User: The target is a bacterial methylated-DNA-[protein]-cysteine S-methyltransferase DNA binding domain-containing protein.

Target sequence: MQPFTERVVAIIQSIPAGKVMTYGQIAAMAGSPRGARQVVRILHAMSGKYGLPWHRVVNAKGEIAIGNEGGELQRAFLQAEGVEAGAGGRIDLQLYQL

Starting nanobody: EVQLVESGGGLVQPGGSLRLSCAASGFTSSIDAMGWFRQAPGQEREFVALIMIKTGVTDYSDSAKGRFTISRDNAKNTVYLQMNSLKPEDTGVYFCAAYLEDSPGIFYGFWAYWGQGTQVTVSS

Structure prediction before any mutation:
């Protein structure tokens, strides 16, 4: 596993229930501020393998996986942790972003 | 070996009710969520309802909210969809689906297992 991938996995695993992080935030913390697309790829490749709390990762607008087949699952997992989507299906980052 | 089996579909008049069942068998890992989807001819499959198996948290599409209720019987590994106030636009094949977070080879955010479907027809 590449060092950046290891750092991304560790950061995502550390997101507590009831909080979210953005792809760009994770990329910057892992040492590559322009690596948000790579964080997306890591989530797709590694979430099942490592049991990542993938539902706690949203985009910079606070949008969940809208238009993705898993968007309803993400919303339900977040709702179970007390994170409610607001208008337009967006997570309030001021309230929930770690 | 792994199966989701839907039942309870049929023909009903507008305003009527149906109760769908989905029995899960053959799973070696815990199912984390179960859901219902439907597909009308010539349309894409659309989400109807889901239930988180451990917590009981539910979610519904806009078209189902207020008319449909998803529930579970964990002892029987079965989920139900109570459909009330049925409309012709509810006509379609209803599929049960299961999500297992820790199943090998399952990509995140994907419903990994699907039933064969049960037909629901709402017409005069």
């Amino acid at each position: 596993m590449q060092p950046f991938t290891e750092r991304v996995v560790a950061i995502i695993q550390s997101i507590p229930a009831g909080k979210v992080m953005t792809y760009g935030q994770i990329a910057a913390m892992a040492g590559s501020p322009r690596g948000a697309r790579q964080v997306v790829r890591i989530l797709h490749a590694m979430s099942g393998k490592y049991g990542l709390p993938w539902h706690r990762v949203v985009n910079a607008k606070g949008e969940i996986a809208i238009g993705n087949e898993g968007g309803e699952l993400q919303r339900a997992f977040l709702q179970a942790e007390g994170v409610e989507a607001g208008a337009g299906g967006r997570i309030d980052l001021q309230l929930y972003q770690l | 070996e792994v199966q989701l089996v839907e039942s309870g579909g049929g023909l009903v008049q507008p305003g009527g009710s149906l109760r769908l069942s989905c029995a899960a068998s053959g799973f070696t890992s815990s199912i984390d969520a179960m859901g219902w989807f439907r597909q009308a001819p010539g349309q894409e499959r659309e989400f109807v309802a889901l239930i988180m198996i451990k917590t009981g948290v539910t979610d519904y599409s806009d078209s189902a909210k207020g008319r449909f209720t998803i529930s579970r019987d964990n002892a029987k590994n079965t989920v139900y969809l109570q459909m009330n106030s049925l409309k012709p636009e509810d006509t379609g094949v209803y599929f049960c689906a299961a999500y297992l977070e820790d199943s090998p080879g399952i990509f995140y955010g994907f419903w990994a297992y699907w039933g064969q479907g049960t037909q629901v027809t709402v017409s005069s």

Reply: Every structure and binding outcome here is a prediction, with no experimental measurement behind it.

User: Numbering each chain sequentially, what does A33F in the nanobody's CDR1 do?

Reply: The predicted effect is neutral, so the starting design remains the template. A33 only grazes target L73, while phenylalanine rests against L73, A76 and F77. Binder M52 meanwhile trades target A76 for A80, so the ring may redistribute packing more than add to it.

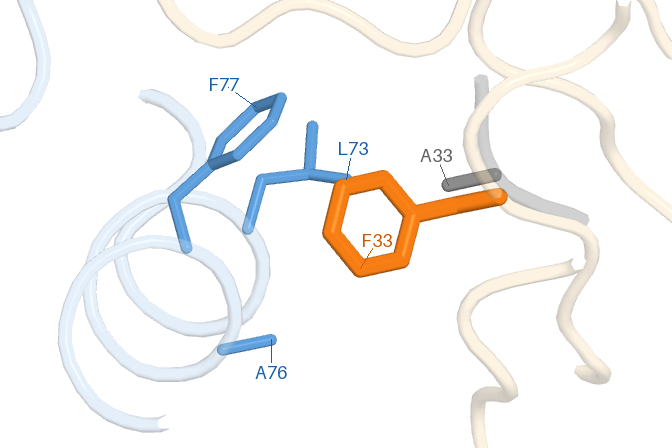
A33F beside target L73, A76 and F77, with the old side chain gray, the new one orange and target residues blue. These views use one predicted model apiece and draw its polar contacts as dashes; some don't hold up in repeat predictions, and the text doesn't count them.

User: What about E101F in CDR3?

Reply: It underperforms in silico. E101 lightly touches target G48 and G51, and the phenylalanine variant cannot be placed reliably, so contacts do not explain the loss.

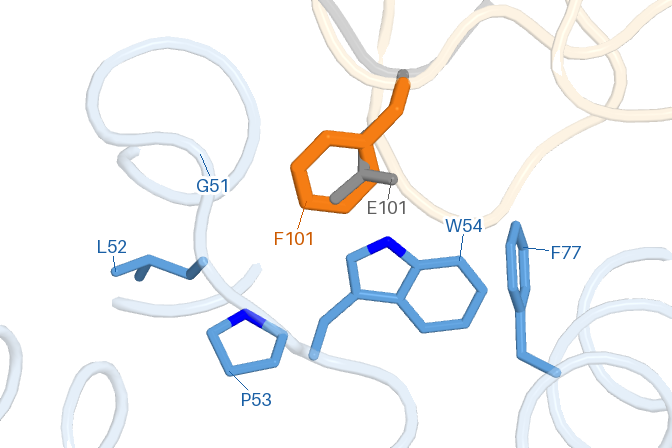
E101F near target G51, P53, W54 and F77.

User: How does A33V+M52P+D59G fare?

Reply: It is expected to reduce affinity. Besides enlarging residue 33, it removes two CDR2 side chains: M52, which lies against target A76 and F77, and D59, which forms a salt bridge with target R75. Proline and glycine could also disturb the backbone, but the new binding geometry is uncertain and no edit can be singled out.

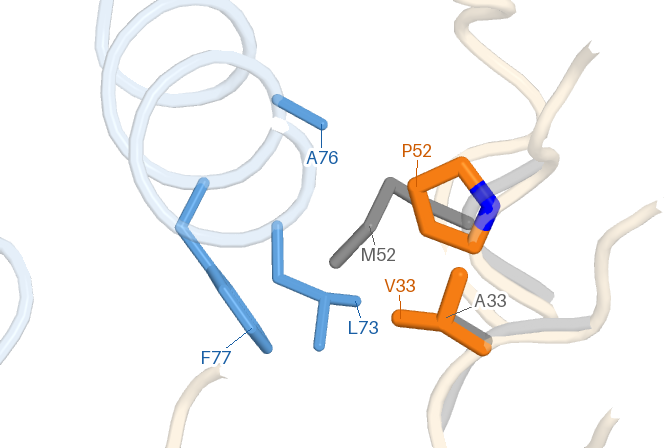
M52P and A33V laid onto the template's pose, near target L73, A76 and F77.

User: And L50V+D59N in CDR2?

Reply: The predicted effect is negative. In the template, L50 sits against target E72 and A76. Valine has less reach, and asparagine lacks the charge that pairs D59 with target R75. Either could matter, though there is no dependable model of the new contacts.

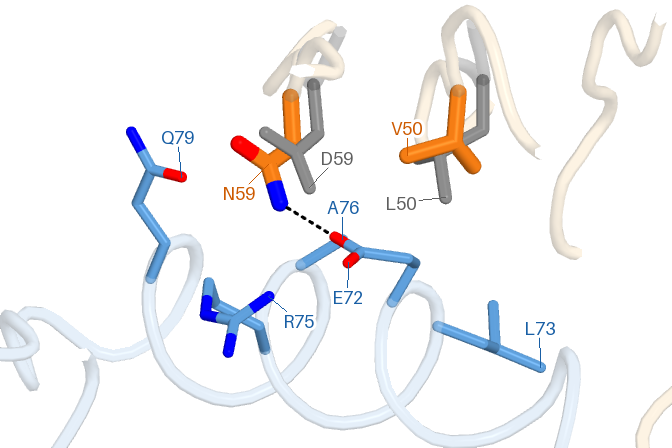
L50V and D59N with target E72, R75 and A76.

User: What happens with A33L+W111K?

Reply: This variant underperforms in silico, with its placement unresolved. W111 in CDR3 hydrogen-bonds to target E72 and covers L73, which binder A33 also brushes. Lysine probably replaces that broad ring poorly, although the leucine may contribute.

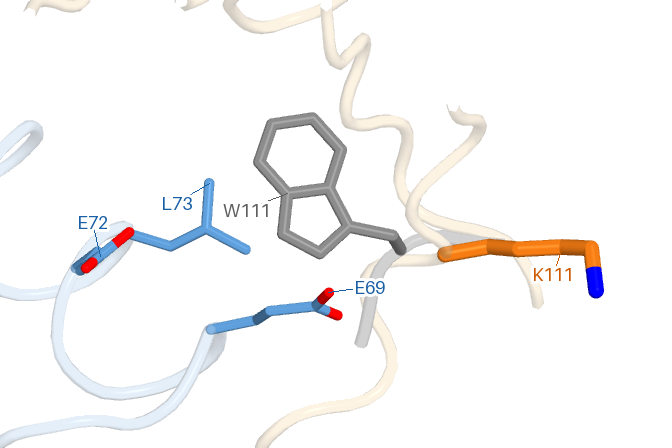
W111K beside target E69, E72 and L73.

User: What about D59E+E101L+W111R?

Reply: Affinity is expected to fall. The edits lengthen the acid facing target R75, make residue 101 hydrophobic and remove the ring over target L73. Arginine might seem a partner for target E72, but no trustworthy pose supports that pairing.

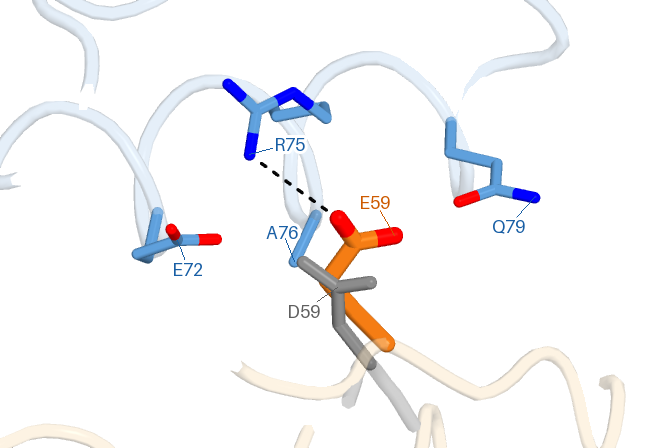
D59E near target E72, R75 and Q79.

User: What does E101R+D102R do?

Reply: It outperforms the template in silico and replaces it. E101 made only glancing contact, and D102 none that persisted. R101 lies against target G51 and F77 and hydrogen-bonds to H55 and the L52 backbone. R102 rests on target Y50 and bonds to the backbones of K49 and Y50. Binder S103 gains a backbone hydrogen bond with target G48, while binder W111 loses its bond to E72.

Arginine's length and hydrogen-bond donors plausibly suit the carbonyls exposed where this target helix ends, though the two edits share the credit.

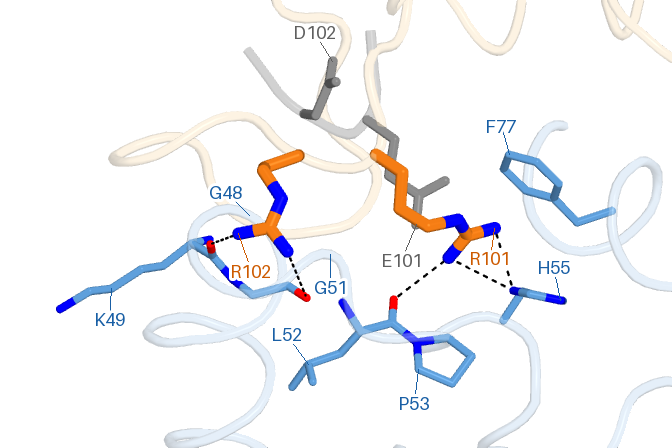
E101R and D102R with target K49, Y50, G51, L52, H55 and F77.

User: On that template, how does V57T+R101L do?

Reply: Its predicted effect is negative. V57 in CDR2 meets target Q79 and A80, whereas the more polar threonine holds no lasting contact. L101 merely skims target W54, and its side chain cannot supply arginine's hydrogen bonds. Both losses may count.

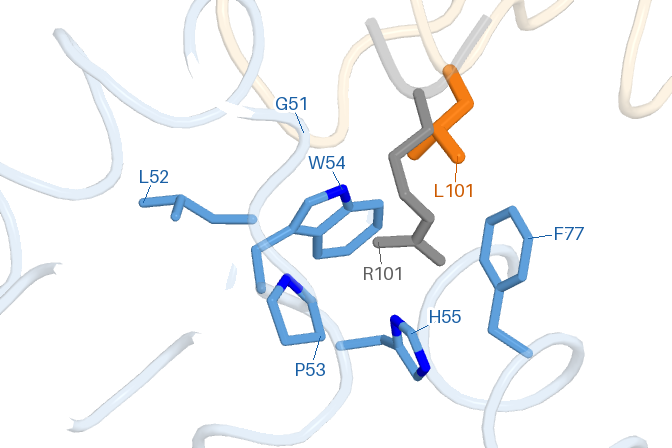
R101L among target G51, L52, W54, H55 and F77.

User: And L50Y+Y108L?

Reply: The pair is expected to reduce affinity sharply. Tyrosine may crowd the space binder L50 occupies against target E72 and A76, while Y108L removes a CDR3 ring lying on target L43, H44, S47 and W54. The variant's pose is too uncertain to separate these effects.

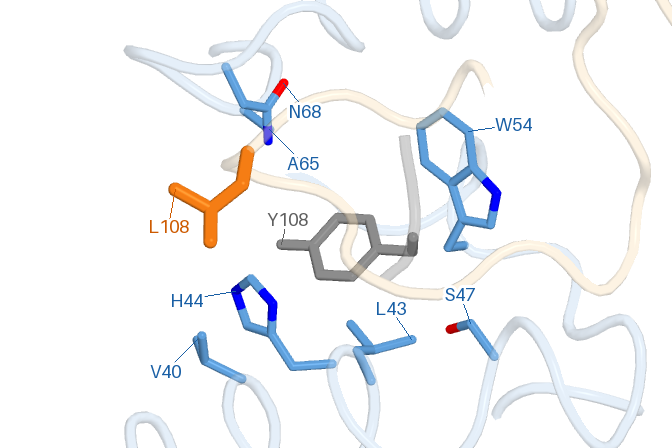
Y108L laid onto the template's pose, near target L43, H44, S47 and W54.

User: What comes of M34I+R101P+Y108G?

Reply: It underperforms in silico. Residue 34 stays off the interface, and positions 101 and 108 lose their hold on the target. The nanobody shifts, bringing its L50 onto target L73 and its F110 onto target W54 and G70, while its S103 loses the backbone bond. Removing arginine's hydrogen bonds is a plausible cost, but is not isolated here.

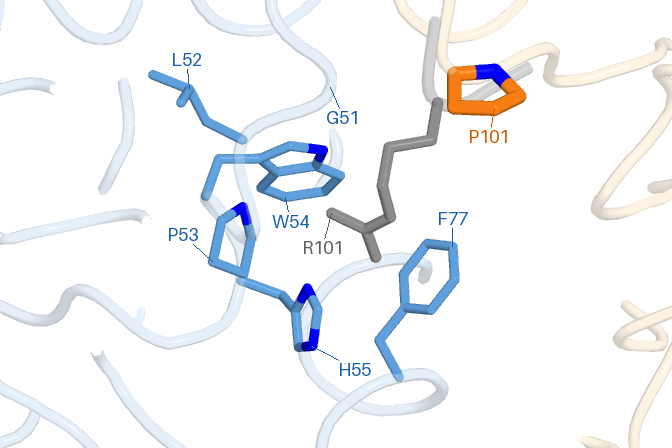
R101P near target G51, L52, H55 and F77.

User: What about L50F alone?

Reply: The predicted effect is strongly negative, and no reliable binding arrangement emerges. Leucine fits against target E72 and A76. Since the tyrosine-containing variant also fares badly, an aromatic ring is probably too bulky so close to this helix.

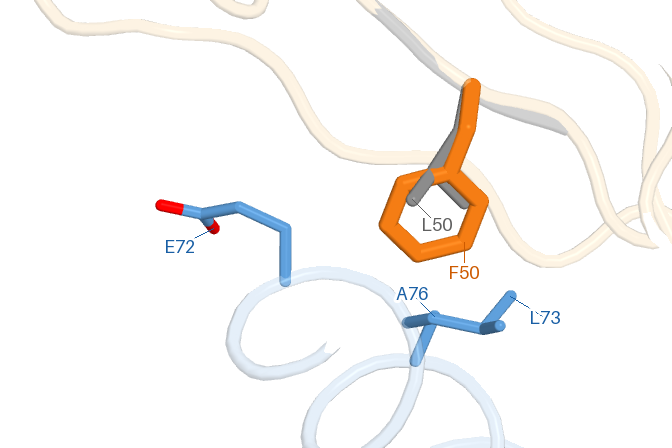
L50F laid onto the template's pose, beside target E72, L73 and A76.

User: How does R102W+P104L compare?

Reply: It is expected to reduce affinity. Tryptophan gives up R102's contacts with target K49 and Y50, and residue 104 remains peripheral. Binder R101 also loses its hydrogen bonds to target L52 and H55. New packing by binder L50 and F110 apparently cannot make up for that polar network.

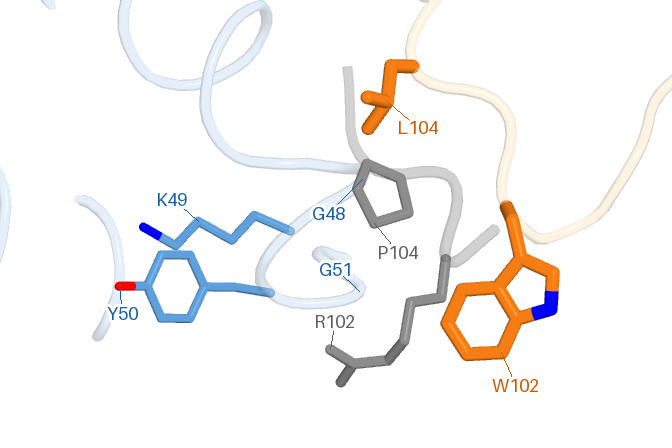
R102W and P104L with target G48, K49, Y50 and G51.

User: And D59S+Y99A+F107T?

Reply: This variant underperforms badly in silico and has no credible pose. It removes the salt bridge to target R75, F107's ring against target H44, and Y99, which hydrogen-bonds to target W54 and nestles among W54, L73 and F77. The smaller replacements probably leave gaps, but their separate costs are unknown.

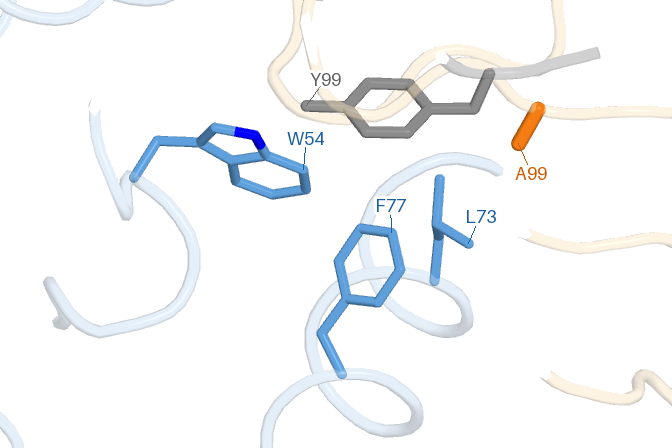
Y99A facing target W54, L73 and F77.

User: What does I106A+Y108G+G109H do?

Reply: It is expected to enhance affinity greatly, and becomes the template. The new residues touch the target only lightly, and Y108's broad packing disappears. Their neighbours gain: binder F110 reaches target W54, binder F107 now spans target L43, H44 and W54, and binder R102 adds contact with target G51 and a bond to the G48 backbone. Binder S103 loses its own bond to G48, and R101 its packing against G51.

The edits may let CDR3 settle so that other rings take over the tyrosine's patch. Y108G also appears in a losing variant, so it cannot simply take the credit.

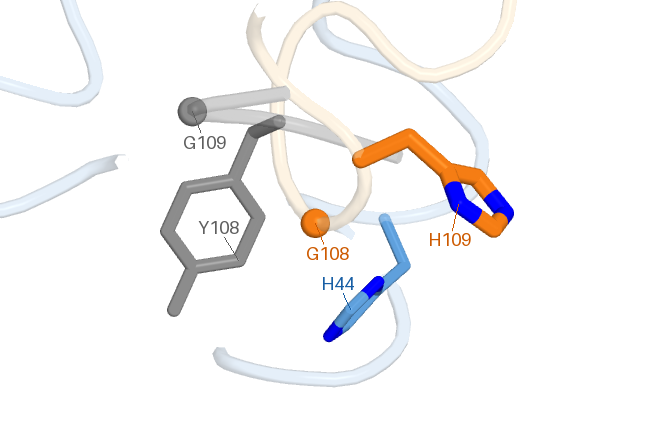
Y108G and G109H near target H44, with the old binder laid onto the new pose.

User: From there, what about A33K+R101K?

Reply: The predicted effect is strongly negative, leaving the pose undetermined. K101 keeps the charge but lacks the branched group with which arginine can bond to target H55 and the L52 backbone. K33 puts a charge near hydrophobic target L73. Either could be responsible.

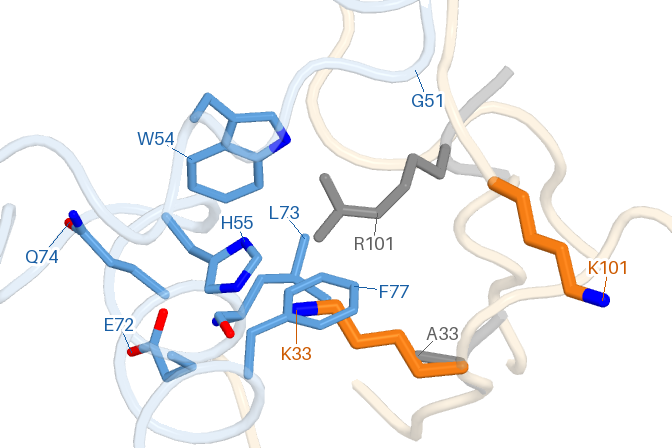
R101K and A33K laid onto the template's pose, near target H55, L73 and F77.

User: How does D32N in CDR1 fare?

Reply: It underperforms in silico. Both side chains just brush target F77, so the local contacts offer no explanation. The cost may be indirect: binder R102 loses its bonds to the target G48 and K49 backbones, although binder R101 regains contact with G51.

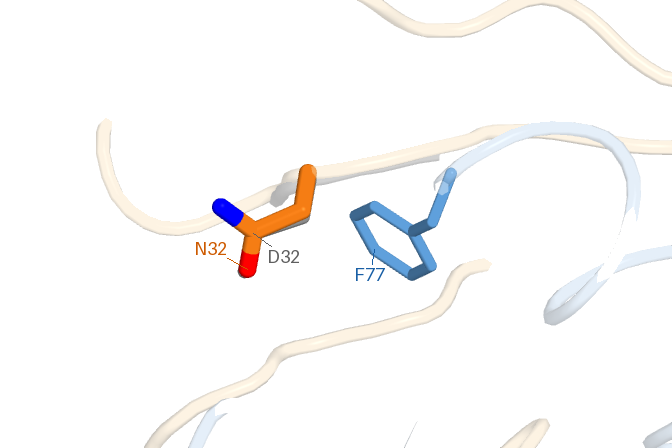
D32N beside target F77.

User: And F107H?

Reply: A large drop in affinity is expected. F107 covers target L43, H44 and W54, whereas histidine makes no persistent contact. Binder F110 also leaves target L73, and hydrogen bonds gained elsewhere do not compensate. This patch seems to favor the larger, less polar ring.

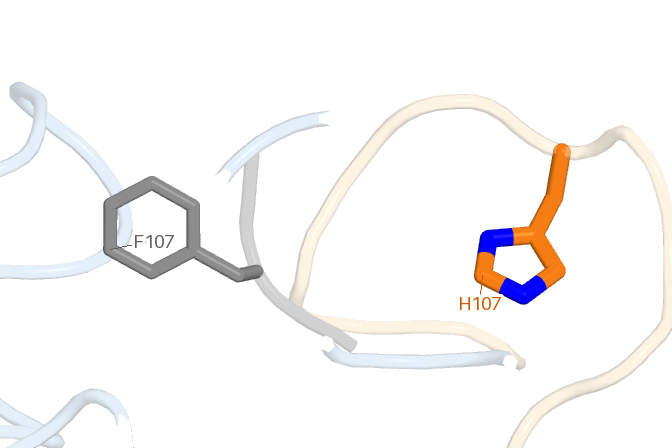
F107H with the old binder laid onto the new pose and no target residue close enough to draw.

User: What does W111M do?

Reply: It underperforms by a wide margin in silico. In this template, W111 lies against target E69 and L73 and hydrogen-bonds to the E69 backbone. Methionine has neither the flat ring nor the donor, suggesting that hydrophobicity alone is insufficient, though its own contacts cannot be established.

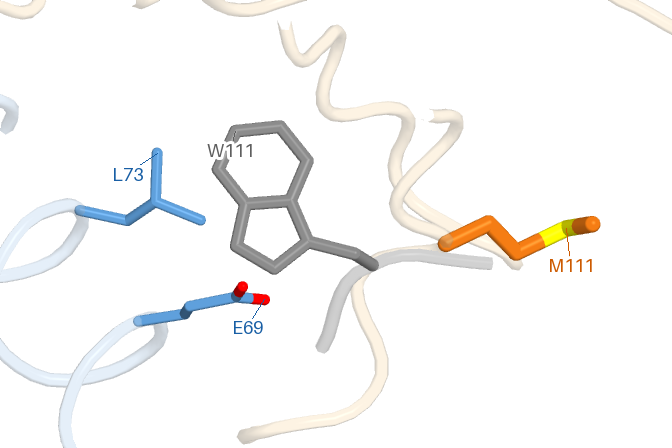
W111M next to target E69 and L73.

User: What about M52L in CDR2?

Reply: The predicted effect is positive, and the edit joins the template. Leucine meets target A76 and F77 just as methionine does, and binder R101 regains packing against target G51. The branched, less flexible side chain may fit at a lower entropic cost, but the contacts alone say little.

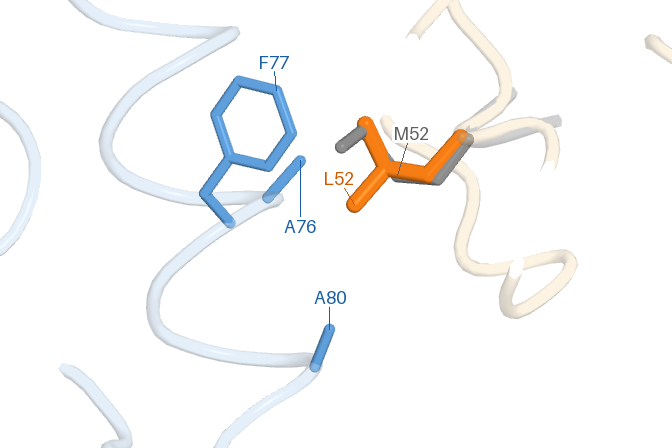
M52L beside target A76, F77 and A80.

User: Which design ranks highest overall?

Reply: The variant carrying M52L+E101R+D102R+I106A+Y108G+G109H, which far outperforms the start in silico and has a confidently modelled interface.

Its sequence: EVQLVESGGGLVQPGGSLRLSCAASGFTSSIDAMGWFRQAPGQEREFVALILIKTGVTDYSDSAKGRFTISRDNAKNTVYLQMNSLKPEDTGVYFCAAYLRRSPGAFGHFWAYWGQGTQVTVSS

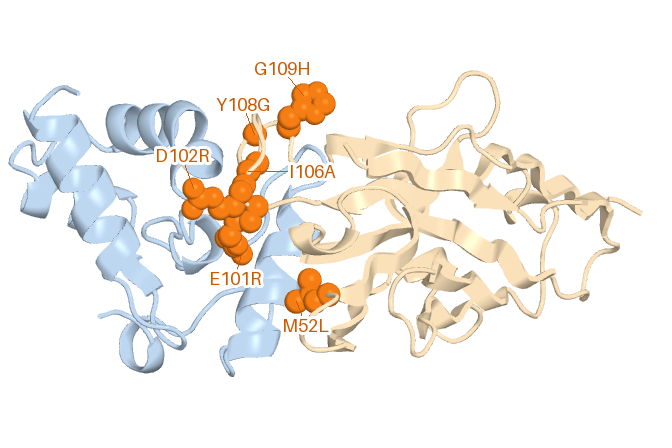
The whole final complex, with the target pale blue, the binder pale orange and side chains that differ from the start as orange spheres.

User: What does this target want from a binder?

Reply: The predictions favor aromatic CDR3 side chains over its hydrophobic surface: Y99 against target W54, L73 and F77, F107 against L43, H44 and W54, F110 against W54 and L73, and W111 against L73. They also favor binder A106, G108 and H109 as a set, perhaps for the loop shape these allow. At binder positions 101 and 102, they prefer arginines that donate hydrogen bonds to target H55 and the backbones of K49 and L52.

Along the target helix from E72 to A80, they favor moderate aliphatic side chains at binder L50, L52 and V57, with framework F47 against target E72 and binder D59 paired with target R75. The support for V57 and D59 comes only from their contacts and combined edits.

On the binder, the predictions argue against aromatic bulk at 50, asparagine at 32, histidine at 107, methionine at 111, and combinations that replace either arginine.